User: How can one small nanobody surface suit a patch that mixes greasy side chains with histidines and charges of both signs? The target is a DUF3617 family protein from Sphingomonadales, perhaps just one domain of it.

Target sequence: MTHWIALPIALLALLAVPGHTQNPQPGAMPALATVEPGQWFLKSRTSASGNRSVCVQDVRALLQVVHGTAACNRFVIANSARETTVHYTCPGSGHGRTTIKVETARLIQIESQGIVKQEPFAVEFEARRTGECKVAARAALR

Starting nanobody: DVQLQASGGGSVQAGGSLRLSCVASQNIFRRNVMGWYRQVPGSQRERVALILDGYTLYAGSVEGRFTISRDNAKNSIYLQMNNLKPEDSAVYYCRAIGSPDYWGQGTQVTVSS

Modelled complex:
Amino acid sequence: MTHWIALPIALLALLAVPGHTQNPQPGAMPALATVEPGQWFLKSRTSASGNRSVCVQDVRALLQVVHGTAACNRFVIANSARETTVHYTCPGSGHGRTTIKVETARLIQIESQGIVKQEPFAVEFEARRTGECKVAARAALR
Amino acid sequence: DVQLQASGGGSVQAGGSLRLSCVASQNIFRRNVMGWYRQVPGSQRERVALILDGYTLYAGSVEGRFTISRDNAKNSIYLQMNNLKPEDSAVYYCRAIGSPDYWGQGTQVTVSS
């Protein structure tokens, strides 16, 4: 009898199912599905020194620009066809909240605030796709 | 136009408690990292505590003694300060971190030996 301890599962048959989510993609982000990957220029609304150009292979990377490639868990707070807001947590590196508003497939607004390396941050970018990402020259060789 | 009003400072003996309050004139607290900073004359302001969506960060010197909290319905954050020490004496400022940053005017805390 492998199901003796169903008592916590009686926590409500609707939400406490162990091991599997009822939604195969909790936190799907339809606004980001319209955004083109590629090379993006992020223009800071607060300082030209914050401007940056990034290669975006997976558009979800734009949710955690300040934490970069850190391994983070994401939780969708709000979702619509043109806007998403997520919380993300990066064990050992902090956390943040990011809102992306999609104006076109190649133009988005990014607002993000949180804590990185024990310091608060708040950033706002207008991000525009500028073209294709460059391939690492060493890998391309000829 | 956003204004932050800090209050609740005062004088207390070491080991005592105080609670600081900071009220915003507009509803900005939900989106911003909010925090408390303090300054001793001749030094730079130092971070005491930060809060975003229930996530908190404390300076090591105050962890376990101070608690930051937020009430979005009242546009307020609080700093509960327990087991106060003379080195906690400073002007305490609230801050809403963003673009732009907003700072309160400060409230004096004095802890006597």

Reply: It has to bury the greasy parts without stranding the charged ones. Both the structures and the rankings here are computed from modelled interfaces, not measured. Residues are counted straight along each chain. Each step starts from the baseline, the best design so far, and a variant replaces it only by ranking better.

User: Start with D53N/I97V. Asp53, in CDR2, has a hydrogen bond to the target's His87 and a salt bridge with its Arg97. Ile97, in CDR3, sits against the target's Pro120. What happens?

Reply: The pair ranks worse, so the baseline stays as it is. Asn53 has only slight contact with the target's His87 and Arg97, while Val97 still covers Pro120. The likely reason is charge: asparagine is neutral and cannot form a salt bridge with the target's arginine.

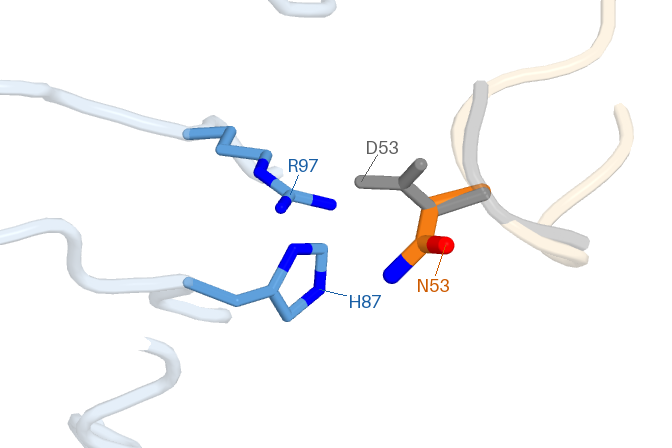
Close-up of D53N beside the target's His87 and Arg97, with the old side chain in gray, the new one in orange and the target in blue. These views use one predicted model apiece and draw its polar contacts as dashes; the text goes by what most predictions agree on, which may be fewer bonds.

User: Next is Y55V/L57P, both in CDR2. Tyr55 lies against the target's His87, Thr89 and His95, while Leu57 covers its Ile115 and Gln118. How does the pair do?

Reply: With both substitutions, predicted binding is much weaker, and the baseline is kept. The model gives no dependable placement for either new residue. Proline restricts the backbone, which may disturb the loop, but the two changes are not separated.

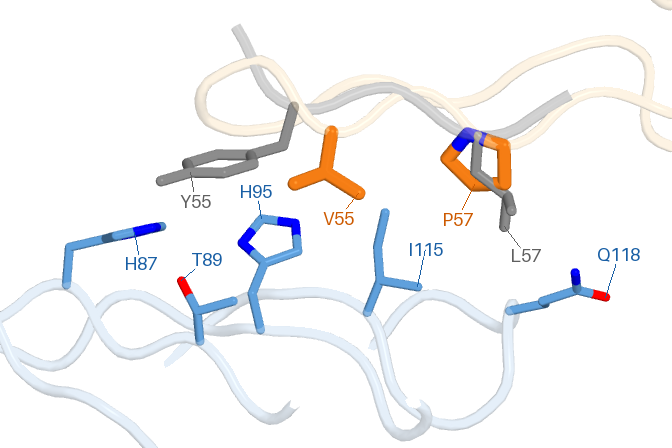
Close-up of Y55V/L57P, with the target's His87, Thr89, His95, Ile115 and Gln118.

User: What about R30E/R31Q in CDR1? Arg30 makes a backbone hydrogen bond to the target's Arg97. Arg31 does too, with another to Gln113 and a salt bridge to the target's Glu111.

Reply: This variant far underperforms the baseline in silico, so neither substitution is carried forward. Its interface is not modelled with confidence. A plausible cause is that Gln31 has no positive charge to offer the target's Glu111.

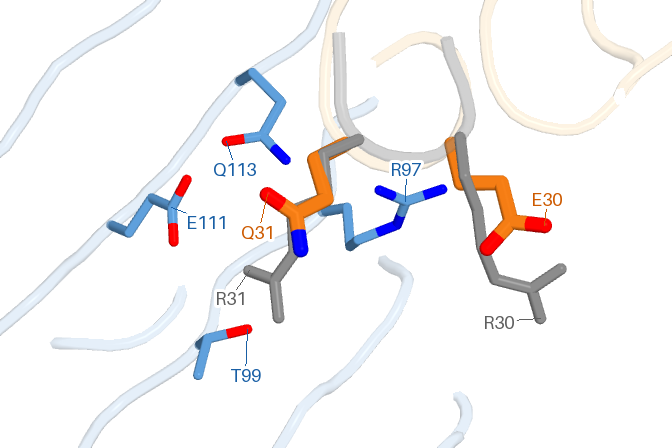
Close-up of R30E/R31Q laid onto the earlier design's pose, with the target's Arg97, Thr99, Glu111 and Gln113.

User: Then L52W/L57A, back in CDR2. Leu52 rests on the target's Arg97 and Gln113, and Leu57 on its Ile115 and Gln118. Does trading bulk between them work?

Reply: It is predicted to impair binding severely, and the baseline holds. No reliable contacts emerge for Trp52 or Ala57. Tryptophan may be too large for its spot and alanine too small to cover the target's Ile115, though the step cannot say which matters more.

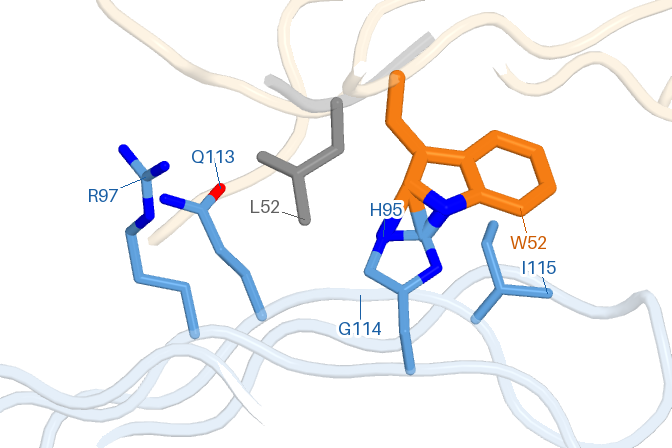
Close-up of L52W, with the target's His95, Arg97, Gln113, Gly114 and Ile115.

User: Consider V33A/Y55W. Val33, in CDR1, touches the target's Gln113 and Gly114; Tyr55 touches His87, Thr89 and His95.

Reply: Again the ranking is far worse, leaving the baseline in place. The modelled pose is too uncertain to show what replaces the old contacts. Alanine offers less greasy surface than valine, which may contribute, but Trp55 changes the interface at the same time.

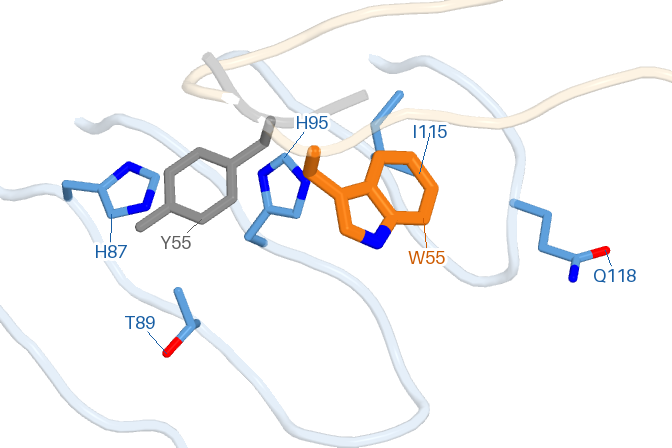
Close-up of Y55W, with the target's His87, Thr89, His95, Ile115 and Gln118.

User: R31E/V33A reverses a charge. Arg31 pairs with the target's Glu111, and Val33 still lies on the target's Gln113 and Gly114. How does that fare?

Reply: It is predicted to bind far worse, so the baseline is unchanged. Neither new residue is placed confidently. Glu31 would bring a negative charge towards the target's negative Glu111, and that repulsion is the simplest inference, with V33A as a possible contributor.

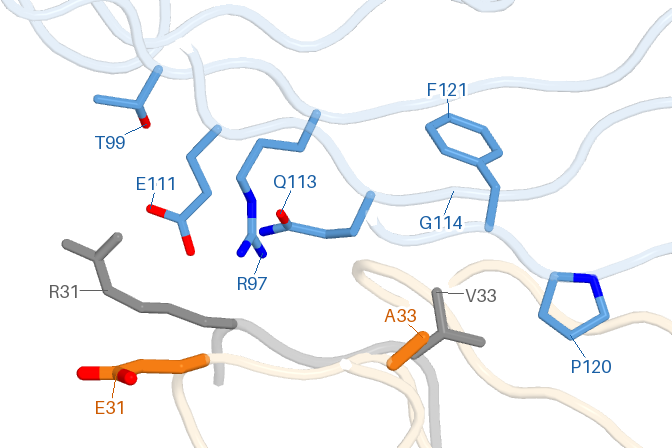
Close-up of R31E/V33A laid onto the earlier design's pose, with the target's Arg97, Thr99, Glu111, Gln113, Gly114, Pro120 and Phe121.

User: Now R30S/L50V. Arg30 has its backbone hydrogen bond to the target's Arg97, while Leu50, in CDR2, covers the target's Ile115 and Pro120.

Reply: Predicted binding drops sharply, and the baseline remains. With no trustworthy pose, the contacts do not explain the result. Valine is still greasy but shorter than leucine, so poorer filling against the target's Ile115 and Pro120 is possible.

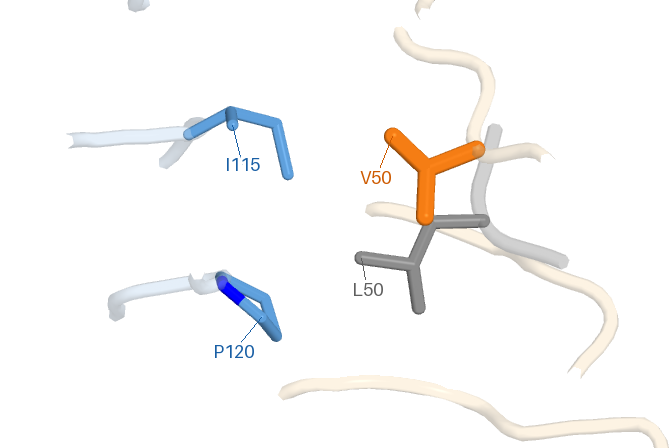
Close-up of L50V, with the target's Ile115 and Pro120.

User: L52H/S99R changes a residue in each of two loops. Leu52 rests on the target's Arg97 and Gln113; Ser99, in CDR3, sits against the target's Thr46.

Reply: This one ranks far better and becomes the new baseline, so His52 and Arg99 are both carried forward. His52 hydrogen-bonds to the target's His95 and also lies against Gln113, while Arg99 stays on Thr46. Val33 now reaches the target's Pro120, and Tyr55 gains a hydrogen bond to His87. Backbone hydrogen bonds from Arg30 and Arg31 disappear. Histidine's polarity probably suits the target's His95, but the gain belongs to the pair.

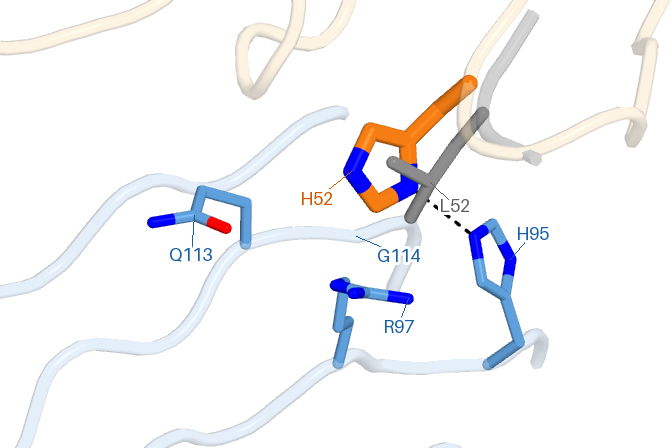
Close-up of L52H, with the target's His95, Arg97, Gln113 and Gly114.

User: From there, try R31G/H52Y. Arg31 now has only light contact with the target's Glu111 and Gln113, and His52 has the hydrogen bond to His95.

Reply: The variant ranks far below the baseline, which therefore stays. The binder settles in a different pose: Gly31 makes a backbone hydrogen bond to the target's Arg97, and Tyr52 moves onto Gly114 and Ile115. Losing His52's polar contact with the target's His95 may be part of the cost, but the shifted pose blurs any finer reading.

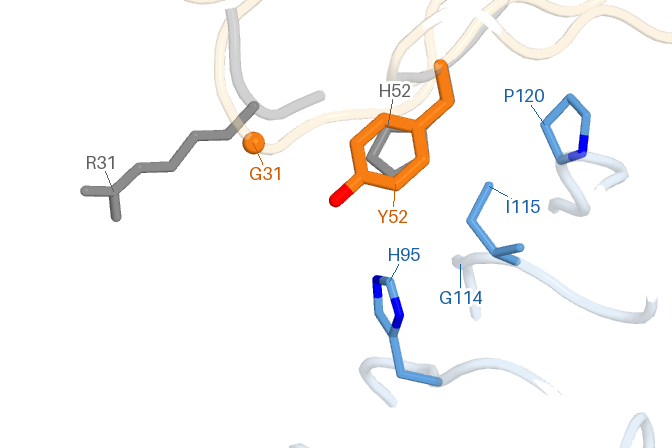
Close-up of R31G/H52Y with the old binder laid onto the new pose, and the target's His95, Gly114, Ile115 and Pro120.

User: And R31P/V33N? Arg31 is still only lightly engaged, and Val33 covers the target's Gly114 and Pro120.

Reply: In silico it underperforms by a wide margin, and the baseline carries on. Neither Pro31 nor Asn33 gets a confident placement. Asparagine is polar and a poor match for the target's Pro120, while proline could strain the loop; the step leaves both open.

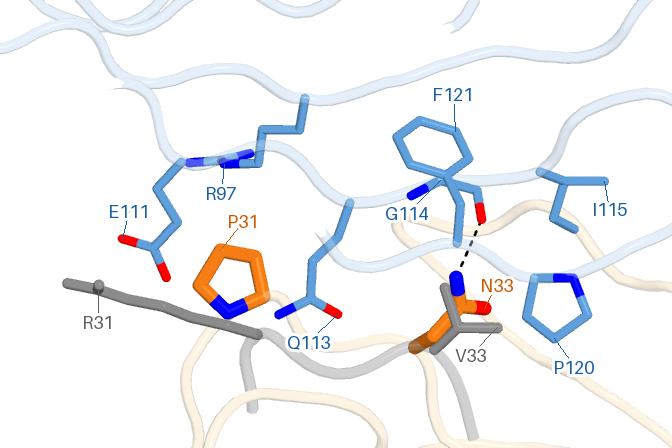
Close-up of R31P/V33N, with the target's Arg97, Glu111, Gln113, Gly114, Ile115, Pro120 and Phe121.

User: R31F/L57S makes one position greasier and the other more polar. Arg31 lies near the target's Glu111 and Gln113, and Leu57 covers Ile115 and Gln118.

Reply: Predicted binding is far weaker, so the baseline stands. Phe31 shifts onto the target's Arg97, Ser57 hardly meets Ile115 or Gln118, and Val33 loses Pro120. Small, polar serine probably covers the target's Ile115 poorly, and the arginine's charge near Glu111 is gone as well.

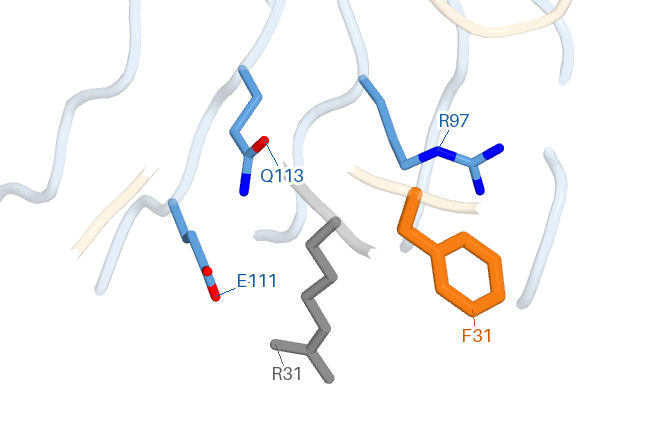
Close-up of R31F, with the target's Arg97, Glu111 and Gln113.

User: H52F/Y55T changes two CDR2 neighbours. His52 hydrogen-bonds to the target's His95, and Tyr55 to His87, while also touching Thr89 and His95.

Reply: That is predicted to impair binding badly; the baseline keeps both original residues. The model finds no firm position for the replacements. Phenylalanine is aromatic like histidine but cannot make its hydrogen bond to the target's His95, a likely though unisolated loss.

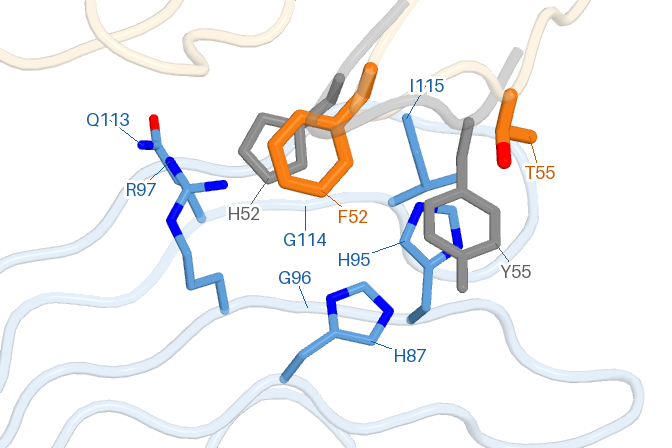
Close-up of H52F/Y55T, with the target's His87, His95, Gly96, Arg97, Gln113, Gly114 and Ile115.

User: What does D53Y/G98V do? Asp53 has its hydrogen bond to the target's His87 and salt bridge to Arg97. Gly98, in CDR3, only grazes the target's Ala122.

Reply: It ranks about level with the baseline, which is retained. Tyr53 lies on the target's Arg97 without a salt bridge, and Val98 finds no lasting contact. Tyr55 loses its contact with the target's His87, but Asn32 and Val33 both gain hydrogen bonds to Gln113, Val33 through its backbone. Those gains may offset the losses.

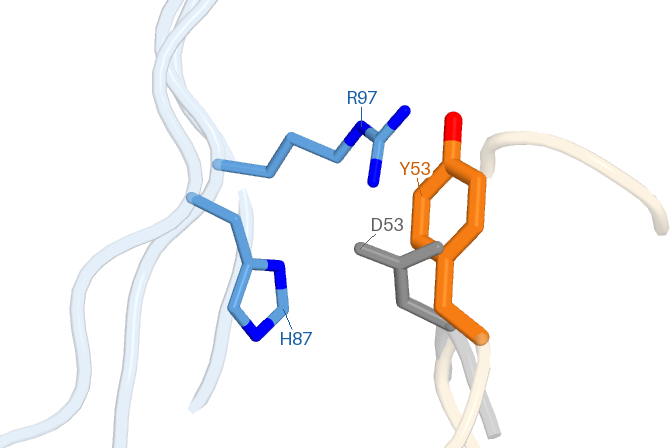
Close-up of D53Y, with the target's His87 and Arg97.

User: V33W/I97V enlarges one greasy residue and trims another. Val33 touches the target's Gly114 and Pro120, and Ile97 also touches Pro120.

Reply: The result is far worse, and the baseline is untouched. The predicted interface is no longer confident. Tryptophan is much bigger than valine, so crowding at position 33 is a reasonable inference, though not a proven one.

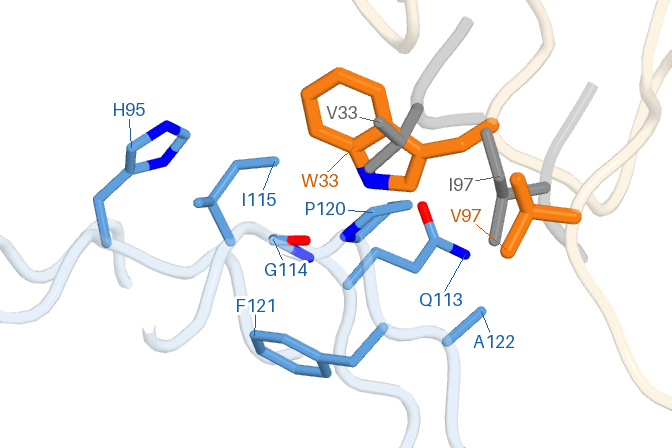
Close-up of V33W/I97V, with the target's His95, Gln113, Gly114, Ile115, Pro120, Phe121 and Ala122.

User: How about R31F/Y55F? Arg31 is near the target's Glu111 and Gln113; Tyr55 hydrogen-bonds to His87 and lies against Thr89 and His95.

Reply: It ranks far worse, so the baseline does not move. Phe31 lies on the target's Arg97, and Phe55 keeps Thr89 and His95 but loses His87. The missing positive charge near the target's Glu111 is one likely cause, but the pair leaves the shares unknown.

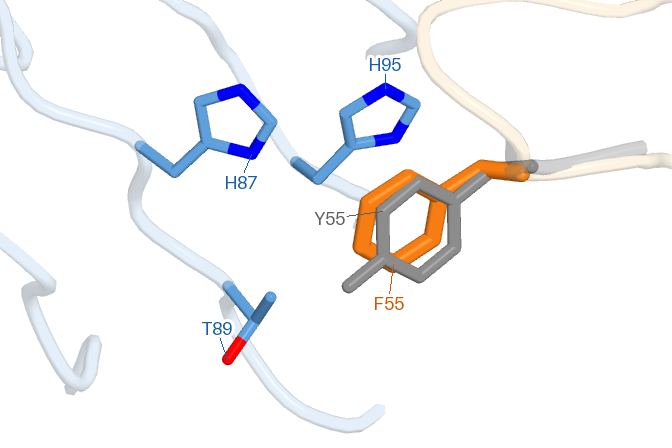
Close-up of Y55F, with the target's His87, Thr89 and His95.

User: Then F29L/H52L. Phe29, in CDR1, has no steady contact with the target, while His52 holds its hydrogen bond to His95 and touches Gln113.

Reply: Predicted binding is much weaker, and the baseline keeps His52. Leu52 touches the target's His87, His95, Gly96 and Arg97, yet makes no hydrogen bond; Val33 also loses Pro120, and Tyr55 its hydrogen bond to His87. More neighbours evidently do not make up for the lost polarity, if position 52 is the cause.

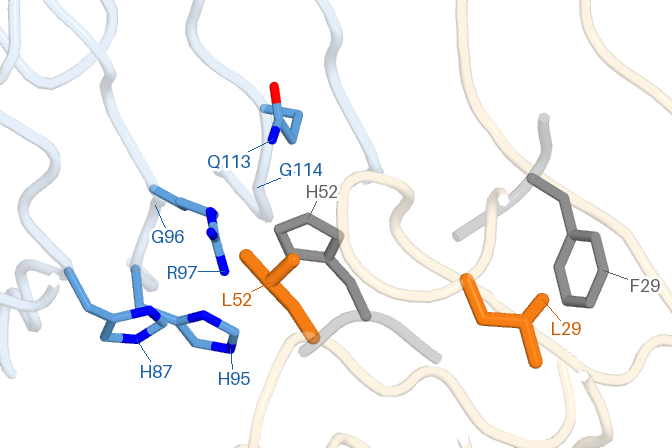
Close-up of F29L/H52L, with the target's His87, His95, Gly96, Arg97, Gln113 and Gly114.

User: Y55I/I97V swaps an aromatic for an aliphatic residue and trims another. Tyr55 has the hydrogen bond to the target's His87 plus contacts with Thr89 and His95; Ile97 covers Pro120.

Reply: This variant outperforms the baseline in silico and replaces it, so Ile55 and Val97 are carried forward with His52 and Arg99. Ile55 still lies against the target's His87 and His95, and Val97 keeps Pro120. Greasy contact seems to be enough at position 55, without the ring or its hydrogen bond, though the credit is shared.

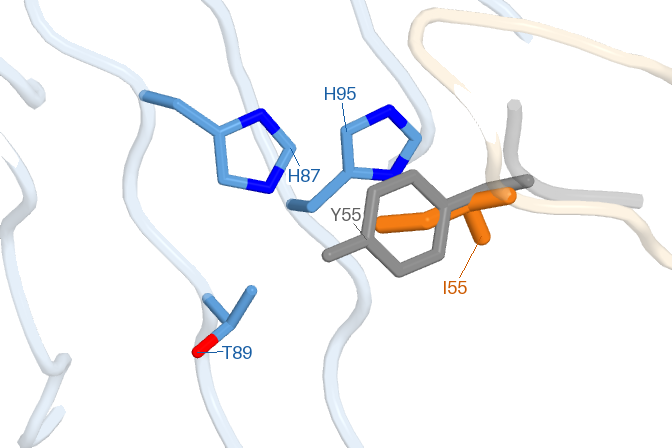
Close-up of Y55I, with the target's His87, Thr89 and His95.

User: And L50E/R95W on top of that? Leu50 covers the target's Ile115 and Pro120, and Arg95, in CDR3, barely meets Pro120.

Reply: It is predicted to bind far worse, and the baseline is kept. Neither new residue has a dependable pose. A negative charge facing the target's greasy Ile115 and Pro120 is a likely problem, with R95W an unresolved second factor.

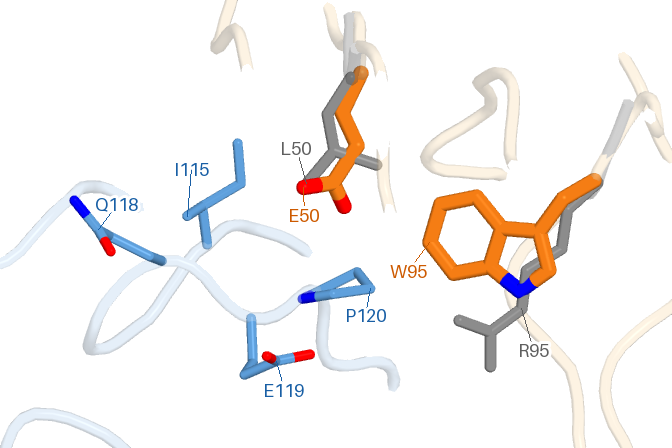
Close-up of L50E/R95W laid onto the earlier design's pose, with the target's Ile115, Gln118, Glu119 and Pro120.

User: Which design does that leave on top?

Reply: The best is the starting nanobody with L52H, S99R, Y55I and I97V, and it ranks far better than the start. Its modelled interface is confident, with Arg31 in a salt bridge to the target's Glu111 and Arg47 in one to Glu119.

Final design: DVQLQASGGGSVQAGGSLRLSCVASQNIFRRNVMGWYRQVPGSQRERVALIHDGITLYAGSVEGRFTISRDNAKNSIYLQMNNLKPEDSAVYYCRAVGRPDYWGQGTQVTVSS

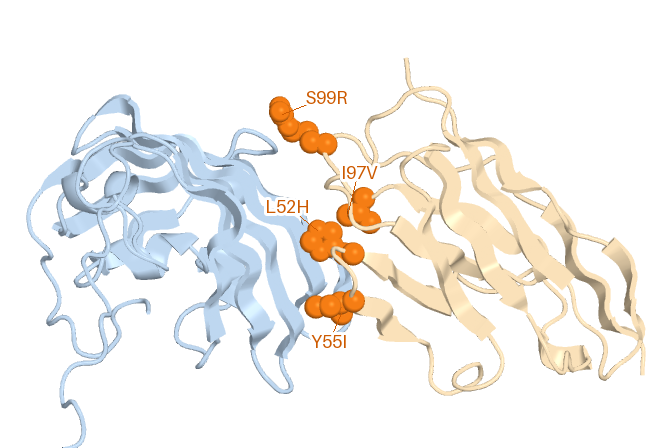
The whole final complex, with the target in pale blue, the binder in pale orange and the side chains that differ from the start as orange spheres.

User: So what does this target want from a binder?

Reply: The predictions favor a greasy core edged with matched polar groups. Leu50 and Leu57 cover the target's Ile115, with Val33 and Val97 at Pro120. Shorter, polar or charged replacements at 50 and 57 all rank far worse, as do smaller, larger or polar ones at 33, though always alongside another change. Val97 is acceptable in the best design.

Position 31 favors arginine, facing the target's Glu111: every neutral or negative replacement falls far behind, again in pairs. Position 52 favors histidine, near the target's His95; leucine, phenylalanine and tyrosine there all rank far worse in their pairs. Position 55 can be isoleucine, so an aromatic ring is not required.

Asp53 suits the target's Arg97 and His87, but the level result with tyrosine suggests it is not indispensable. Arg99 comes with a large gain that cannot be separated from His52's. What to avoid is uncovering Ile115, putting negative charge near Glu111, or giving up the polar contact with His95.